Interviewer: The target is a DUF2093 domain-containing protein from Hyphomicrobiales.

Target sequence: MMNRFEGSSSREAKIRYLDGDFQVVLAGSHVICAVTGKPVPVDELRYWSVARQEAYVDAAASLEADRRAGVLPGQQP

Starting minibinder: SIEATVEKLVKSHDDPSDVKAFMKLVRKGFPGYSDSFFEETEMEVRKHGKGRIKSKDMLVELVAATMLELAAA

Here is the predicted structure of the unmutated complex.
Amino acid sequence: MMNRFEGSSSREAKIRYLDGDFQVVLAGSHVICAVTGKPVPVDELRYWSVARQEAYVDAAASLEADRRAGVLPGQQP
Amino acid sequence: SIEATVEKLVKSHDDPSDVKAFMKLVRKGFPGYSDSFFEETEMEVRKHGKGRIKSKDMLVELVAATMLELAAA
């Protein structure tokens, strides 16, 4: 199914995640939490991973992503 | 519960960006945990907060979620 009809106000943003900041590459209203699949409004975006270039809806999702990647305290590759 | 206690403790805390000061309150509010537990908690809170903790709601969310995660490990 082609999705050609999305406007910028309803479109998923493209964001480049950095340490302590992020850069909007393509304007949009939200990103998708990599753990839960829930939308995260760009103006409420507080949790992300630079290494994985992922965003998370809340602290629990951010911690779960670290658990899945094996990088919680005491777990190093 | 961890969440309820952390929420109560945040009411006496001044600057939500001052994680170190808040963790001193948290340490006193949970005497059954080791020093290393709170050191790891603070480290993870700073890692996931990335210097962007600007509200008491975010501070409580991060600290409580981190404590729950580390306690379950």
């Amino acid at each position: 199914m082609m999705n050609r009809f999305e406007g910028s106000s309803s479109r998923e943003a493209k964001i480049r995640y950095l340490d302590g900041d992020f850069q909007v590459v393509l304007a949009g209203s939200h990103v998708i939490c990599a753990v839960t699949g829930k939308p995260v409004p760009v103006d409420e975006l507080r949790y992300w991973s630079v290494a994985r270039q992922e965003a998370y809806v809340d602290a629990a999702a951010s911690l779960e992503a670290d658990r899945r990647a094996g990088v919680l305290p005491g777990q190093q590759p | 519960s961890i969440e309820a206690t952390v929420e109560k403790l945040v009411k006496s805390h001044d600057d939500p960006s001052d994680v170190k000061a808040f963790m001193k309150l948290v340490r006193k509010g949970f005497p059954g945990y080791s020093d290393s537990f709170f050191e790891e908690t603070e480290m993870e809170v700073r890692k996931h907060g990335k210097g962007r903790i600007k509200s008491k709601d975010m501070l409580v969310e991060l600290v409580a979620a981190t404590m729950l995660e580390l306690a379950a490990a």

Designer: All structures and binding changes here come from computer prediction, not laboratory measurement.

Interviewer: The first round is M58D, in the binder's fourth helix. What happens?

Designer: It is predicted to weaken binding sharply. Methionine rests against the target's R46 and Y47, while aspartate leaves no reliable binding pose. A short, charged side chain probably cannot replace that nonpolar contact. The starting sequence remains the working design.

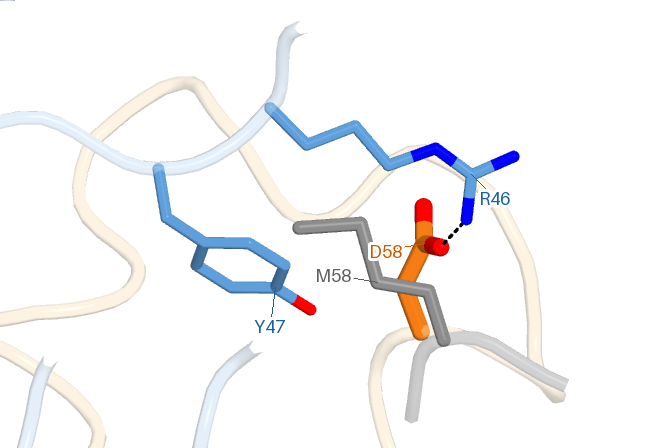
M58D beside target R46 and Y47, with the old side chain gray, the new one orange and target residues blue. The close-ups each come from a single predicted structure, whose polar contacts are dashed; the discussion ignores those that don't recur across predictions.

Interviewer: What about L70Y, further along that helix?

Designer: Predicted binding weakens, so leucine stays. It touches the target's P73, and with tyrosine the binder's placement becomes uncertain, which leaves the cause open.

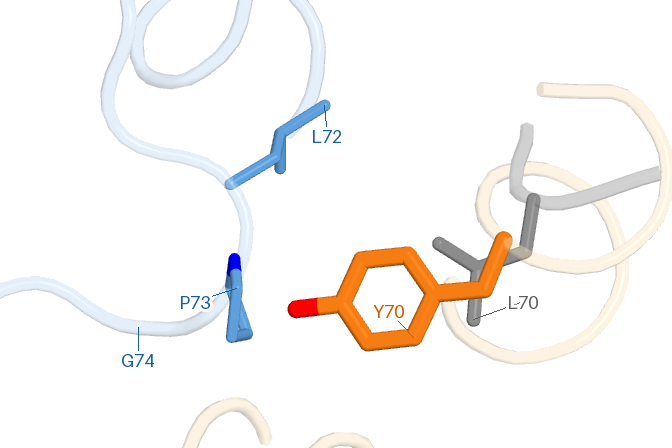
L70Y with target L72, P73 and G74.

Interviewer: And E44F, in the third helix?

Designer: This is also predicted to weaken binding. Glutamate lies against target P73 but near the like-charged D66, so removing its charge might look attractive. Yet phenylalanine gives no dependable pose, perhaps because the ring is too bulky. E44 stays.

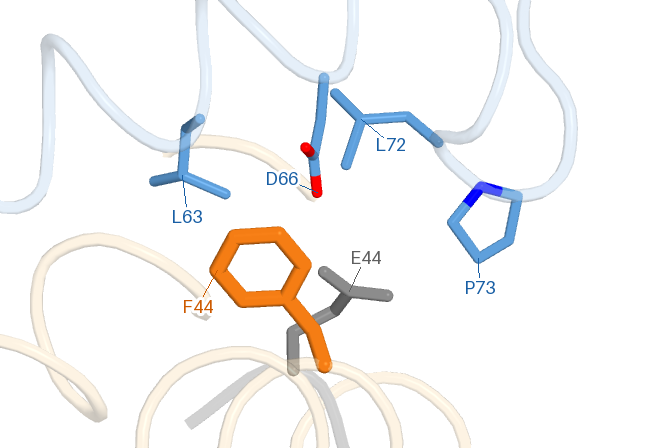
E44F with target L63, D66, L72 and P73.

Interviewer: How does K50S fare, in the loop between those helices?

Designer: Predicted binding is about the same, and the substitution is not carried forward. Lysine's contact with target W48 gives way to a hydrogen bond from serine to target D19, plausibly an even trade.

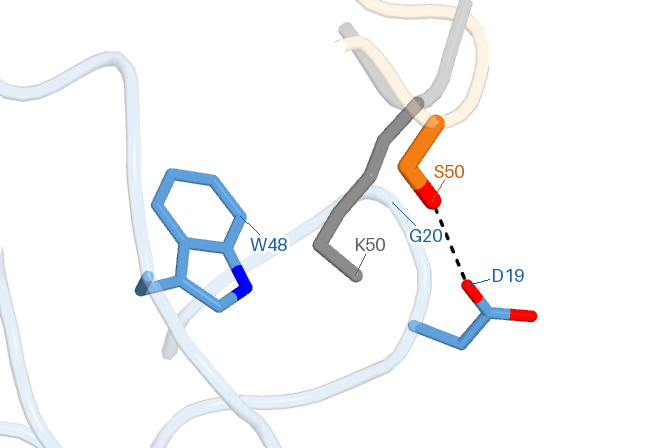
K50S with target D19, G20 and W48.

Interviewer: What does E61L do in the fourth helix?

Designer: It is predicted to weaken binding greatly. Glutamate forms a salt bridge with the target's R46, touches Y47 and A59, and hydrogen-bonds to the A59 backbone. Leucine can make neither polar interaction, and no convincing complex emerges. Those bonds seem to outweigh any repulsion from nearby target D58, so E61 stays.

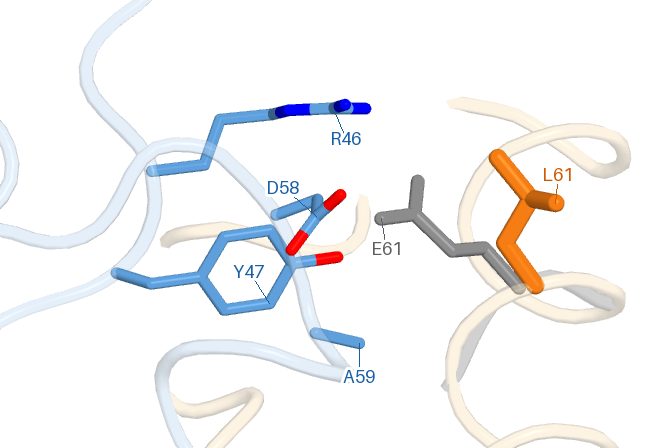
E61L overlaid on the working design's pose, with target R46, Y47, D58 and A59.

Interviewer: Back at binder position 58, what about M58Q?

Designer: A large predicted loss of binding rules it out. Methionine's contacts with target R46 and Y47 give way to an uncertain pose. Glutamine is uncharged and of similar length, which suggests that methionine's nonpolar character matters here.

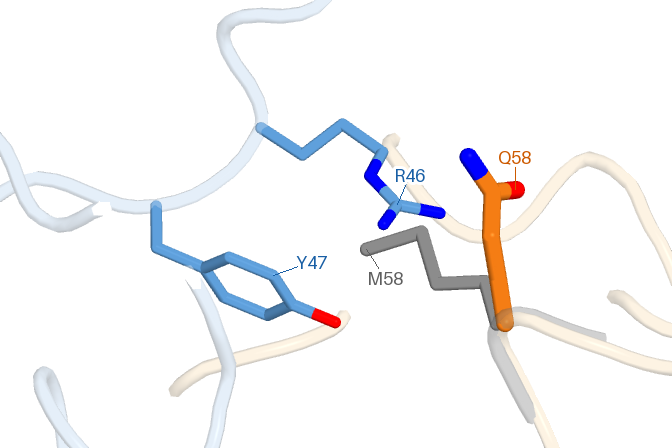
M58Q overlaid on the working design's pose, with target R46 and Y47.

Interviewer: And A65S, in the same helix?

Designer: Binding is predicted to weaken severely, so alanine remains. Its methyl group meets target A59, whereas the serine variant cannot be placed reliably. Burying a hydroxyl without a hydrogen-bond partner is costly, and that may be the problem.

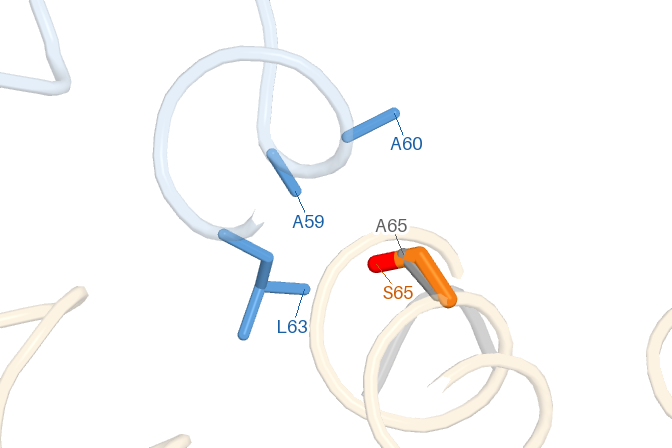
A65S overlaid on the working design's pose, with target A59, A60 and L63.

Interviewer: What comes of L62Y, one turn earlier?

Designer: It is predicted to weaken binding drastically and is dropped. Leucine nestles against target Y47 and A59. Tyrosine yields no trustworthy arrangement, possibly because its large, rigid ring does not fit that space.

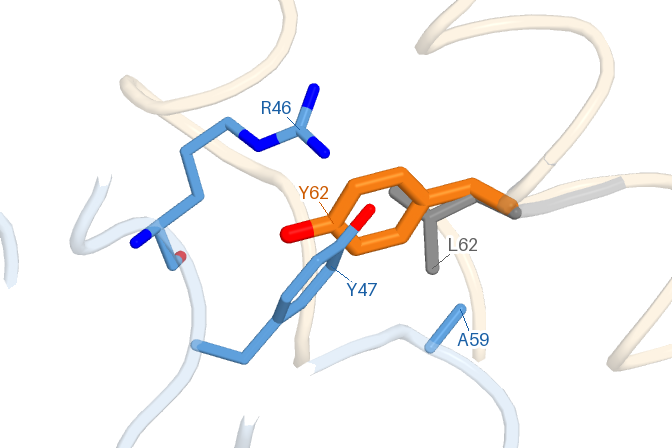
L62Y overlaid on the working design's pose, with target R46, Y47 and A59.

Interviewer: How about L70F?

Designer: Predicted binding holds roughly level, so the working design keeps leucine. Phenylalanine reaches target L72 as well as P73. Binder K50 gains a salt bridge to target D19, and binder E61 a hydrogen bond to target Y47, while binder M43 loses its P73 contact. Since this ring is tolerated, tyrosine's hydroxyl may explain the L70Y result.

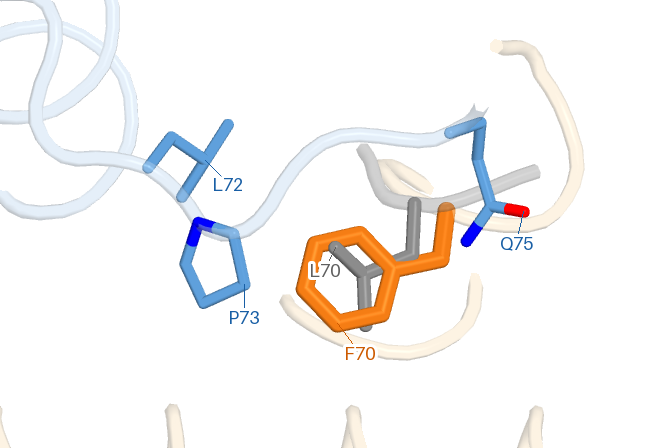
L70F with target L72, P73 and Q75.

Interviewer: What does M43Q do in the third helix?

Designer: It leaves predicted binding essentially unchanged and is not adopted. Glutamine gives up methionine's contact with target P73, and binder A65 loses touch with target A59. M43 appears far less important than the binder's M58.

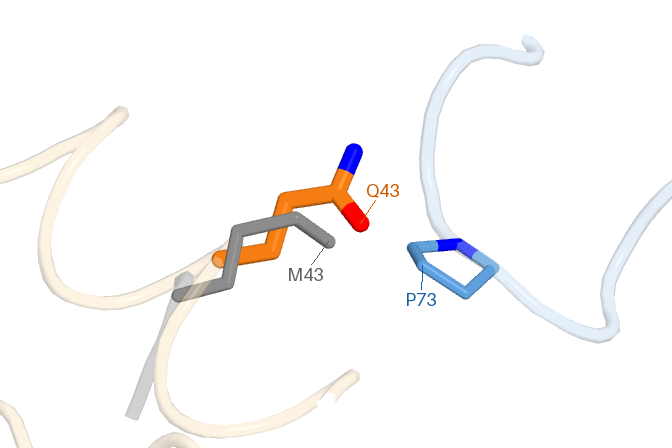
M43Q with target P73.

Interviewer: And M58E?

Designer: That substitution is predicted to weaken binding heavily, so methionine stays. Glutamate could in principle pair with target R46, but no reliable pose results. All three polar replacements point to a need for nonpolar contact with the target's Y47 and R46.

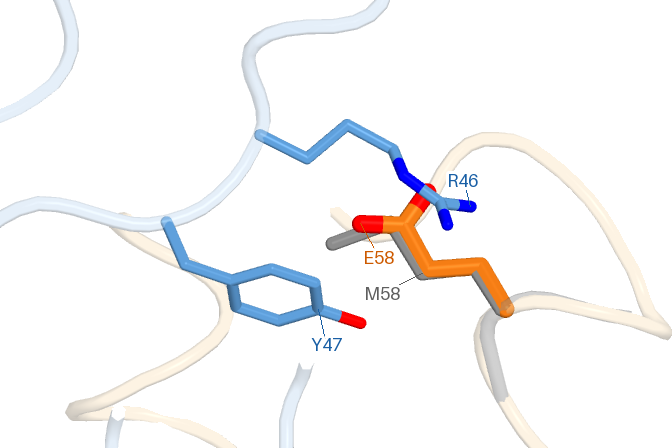
M58E overlaid on the working design's pose, with target R46 and Y47.

Interviewer: What happens with L62F?

Designer: Predicted binding is far weaker, and leucine is retained. Its fit against target Y47 and A59 is replaced by an uncertain placement. Phenylalanine lacks tyrosine's hydroxyl, so the ring's size or shape is the likely difficulty for both.

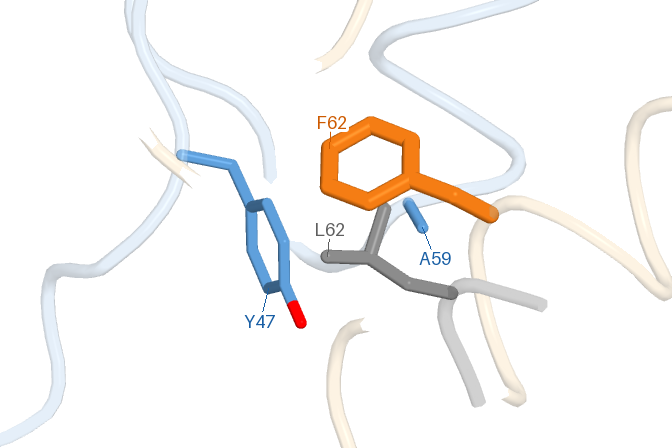
L62F with target Y47 and A59.

Interviewer: How does E40D fare, in the third helix?

Designer: It is predicted to strengthen binding and enters the working design. Glutamate touches target P73, while the shorter aspartate has no consistent partner in this round. Binder E61 gains a hydrogen bond to target Y47, but that also appears with L70F without benefit, so the contacts do not clearly explain the gain.

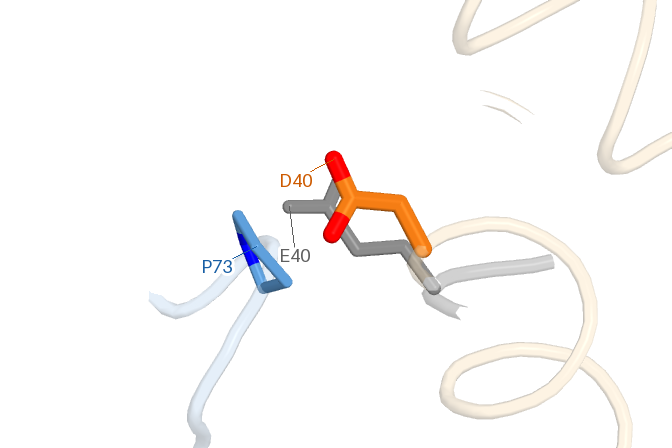
E40D with target P73.

Interviewer: On that background, what about E61Q?

Designer: Binding is predicted to weaken steeply, so glutamate stays. It bonds with the target's R46, Y47 and A59 backbone. Glutamine has a similar shape and can hydrogen-bond, yet gives no dependable pose. Together with E61L, this suggests that the negative charge facing R46 is crucial.

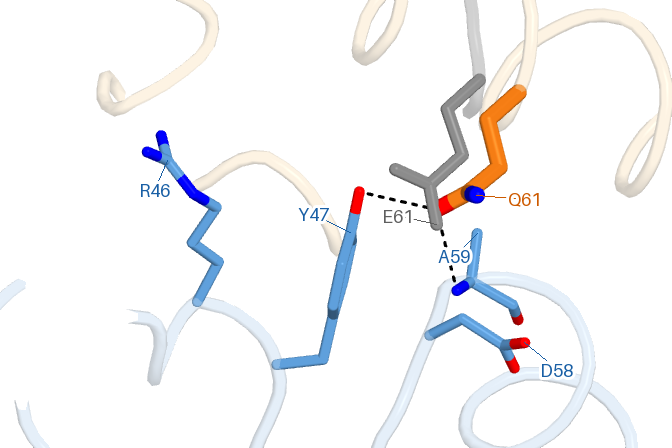
E61Q with target R46, Y47, D58 and A59.

Interviewer: And A73Q, at the binder's C-terminus?

Designer: It is predicted to strengthen binding greatly and joins E40D in the working design. Alanine makes no lasting contact, whereas glutamine hydrogen-bonds to the backbone of target P73. Its longer reach and amide group may anchor this end of the binder.

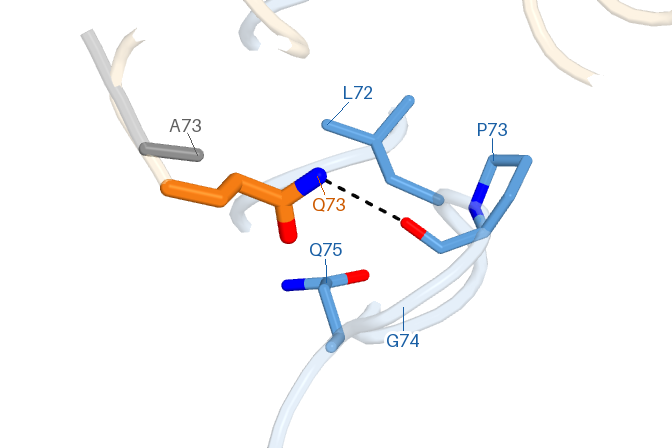
A73Q with target L72, P73, G74 and Q75.

Interviewer: What does T66V do in the fourth helix?

Designer: Predicted binding weakens, so threonine is kept. The two side chains are similar in shape and both touch target L63. The hydroxyl may contribute something, but the contacts do not show what.

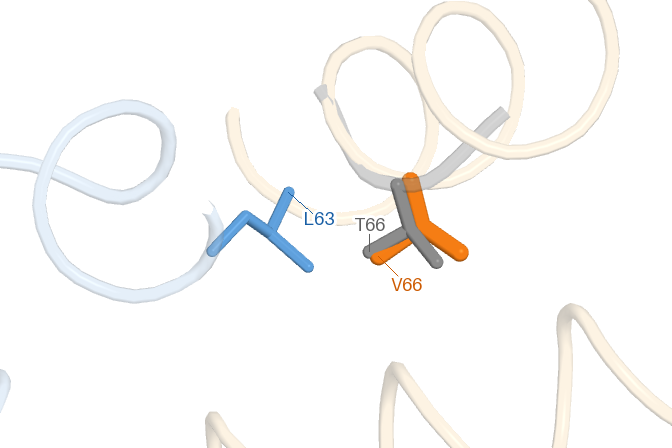
T66V with target L63.

Interviewer: Returning to the loop, how about K50H?

Designer: This substitution is predicted to strengthen binding and is carried forward. In the working design, lysine touches target W48 and forms a salt bridge with D19. Histidine loses the bridge but stays against W48 and hydrogen-bonds to its backbone. Binder R52 also exchanges a backbone hydrogen bond with target R46 for one with G20, and gains a salt bridge to D21. The benefit may come from the whole loop fitting better.

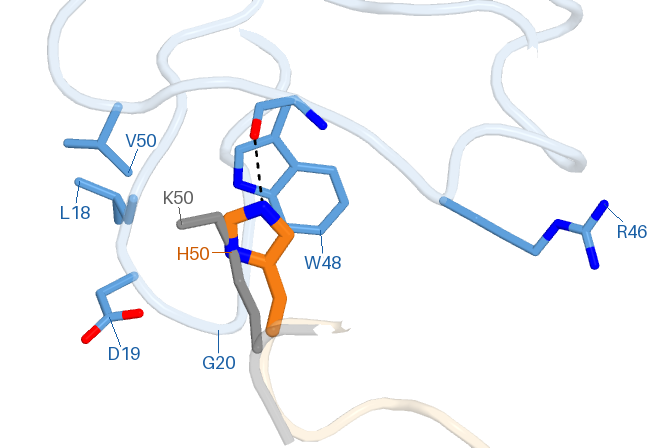
K50H with target L18, D19, G20, R46, W48 and V50.

Interviewer: And K47I, in the third helix?

Designer: It is predicted to weaken binding, so lysine remains. Lysine forms a salt bridge with target D66, while isoleucine finds no stable contact. Losing that charge pair is the likely cost.

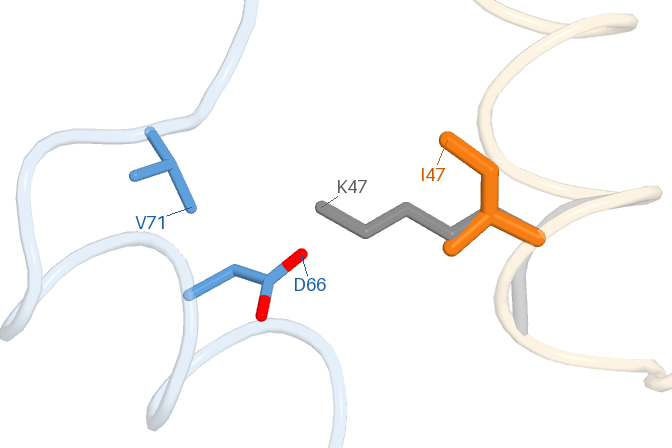
K47I with target D66 and V71.

Interviewer: Which design ranks highest overall?

Designer: The one carrying E40D, A73Q and K50H. It is predicted to bind far more strongly than the start, with a confidently modelled interface.

Its sequence: SIEATVEKLVKSHDDPSDVKAFMKLVRKGFPGYSDSFFEDTEMEVRKHGHGRIKSKDMLVELVAATMLELAAQ

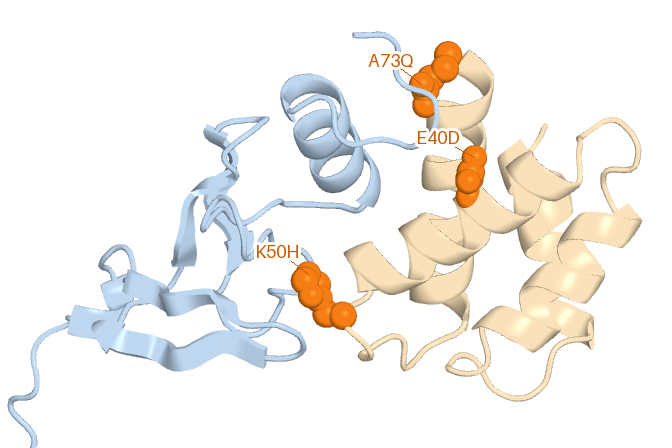
The final complex, with the target pale blue, the binder pale orange and side chains that differ from the start as orange spheres.

Interviewer: What does this target want from a binder?

Designer: The predictions favor a closely fitted fourth helix against the target's R46, Y47 and A59. On the binder, that means nonpolar methionine at 58, negatively charged glutamate at 61, leucine at 62 and small alanine at 65. Polar replacements at 58, neutral ones at 61, aromatic rings at 62 and serine at 65 all bring large predicted losses.

Around that core, they favor binder K47 paired with target D66, binder T66 against target L63, and side chains that hydrogen-bond to the target's backbone: H50 to W48, and Q73 to P73. Aspartate is preferred at binder position 40, for unclear reasons. The binder tolerates glutamine at 43 and phenylalanine at 70, but the predictions argue against phenylalanine at 44, isoleucine at 47, valine at 66 and tyrosine at 70.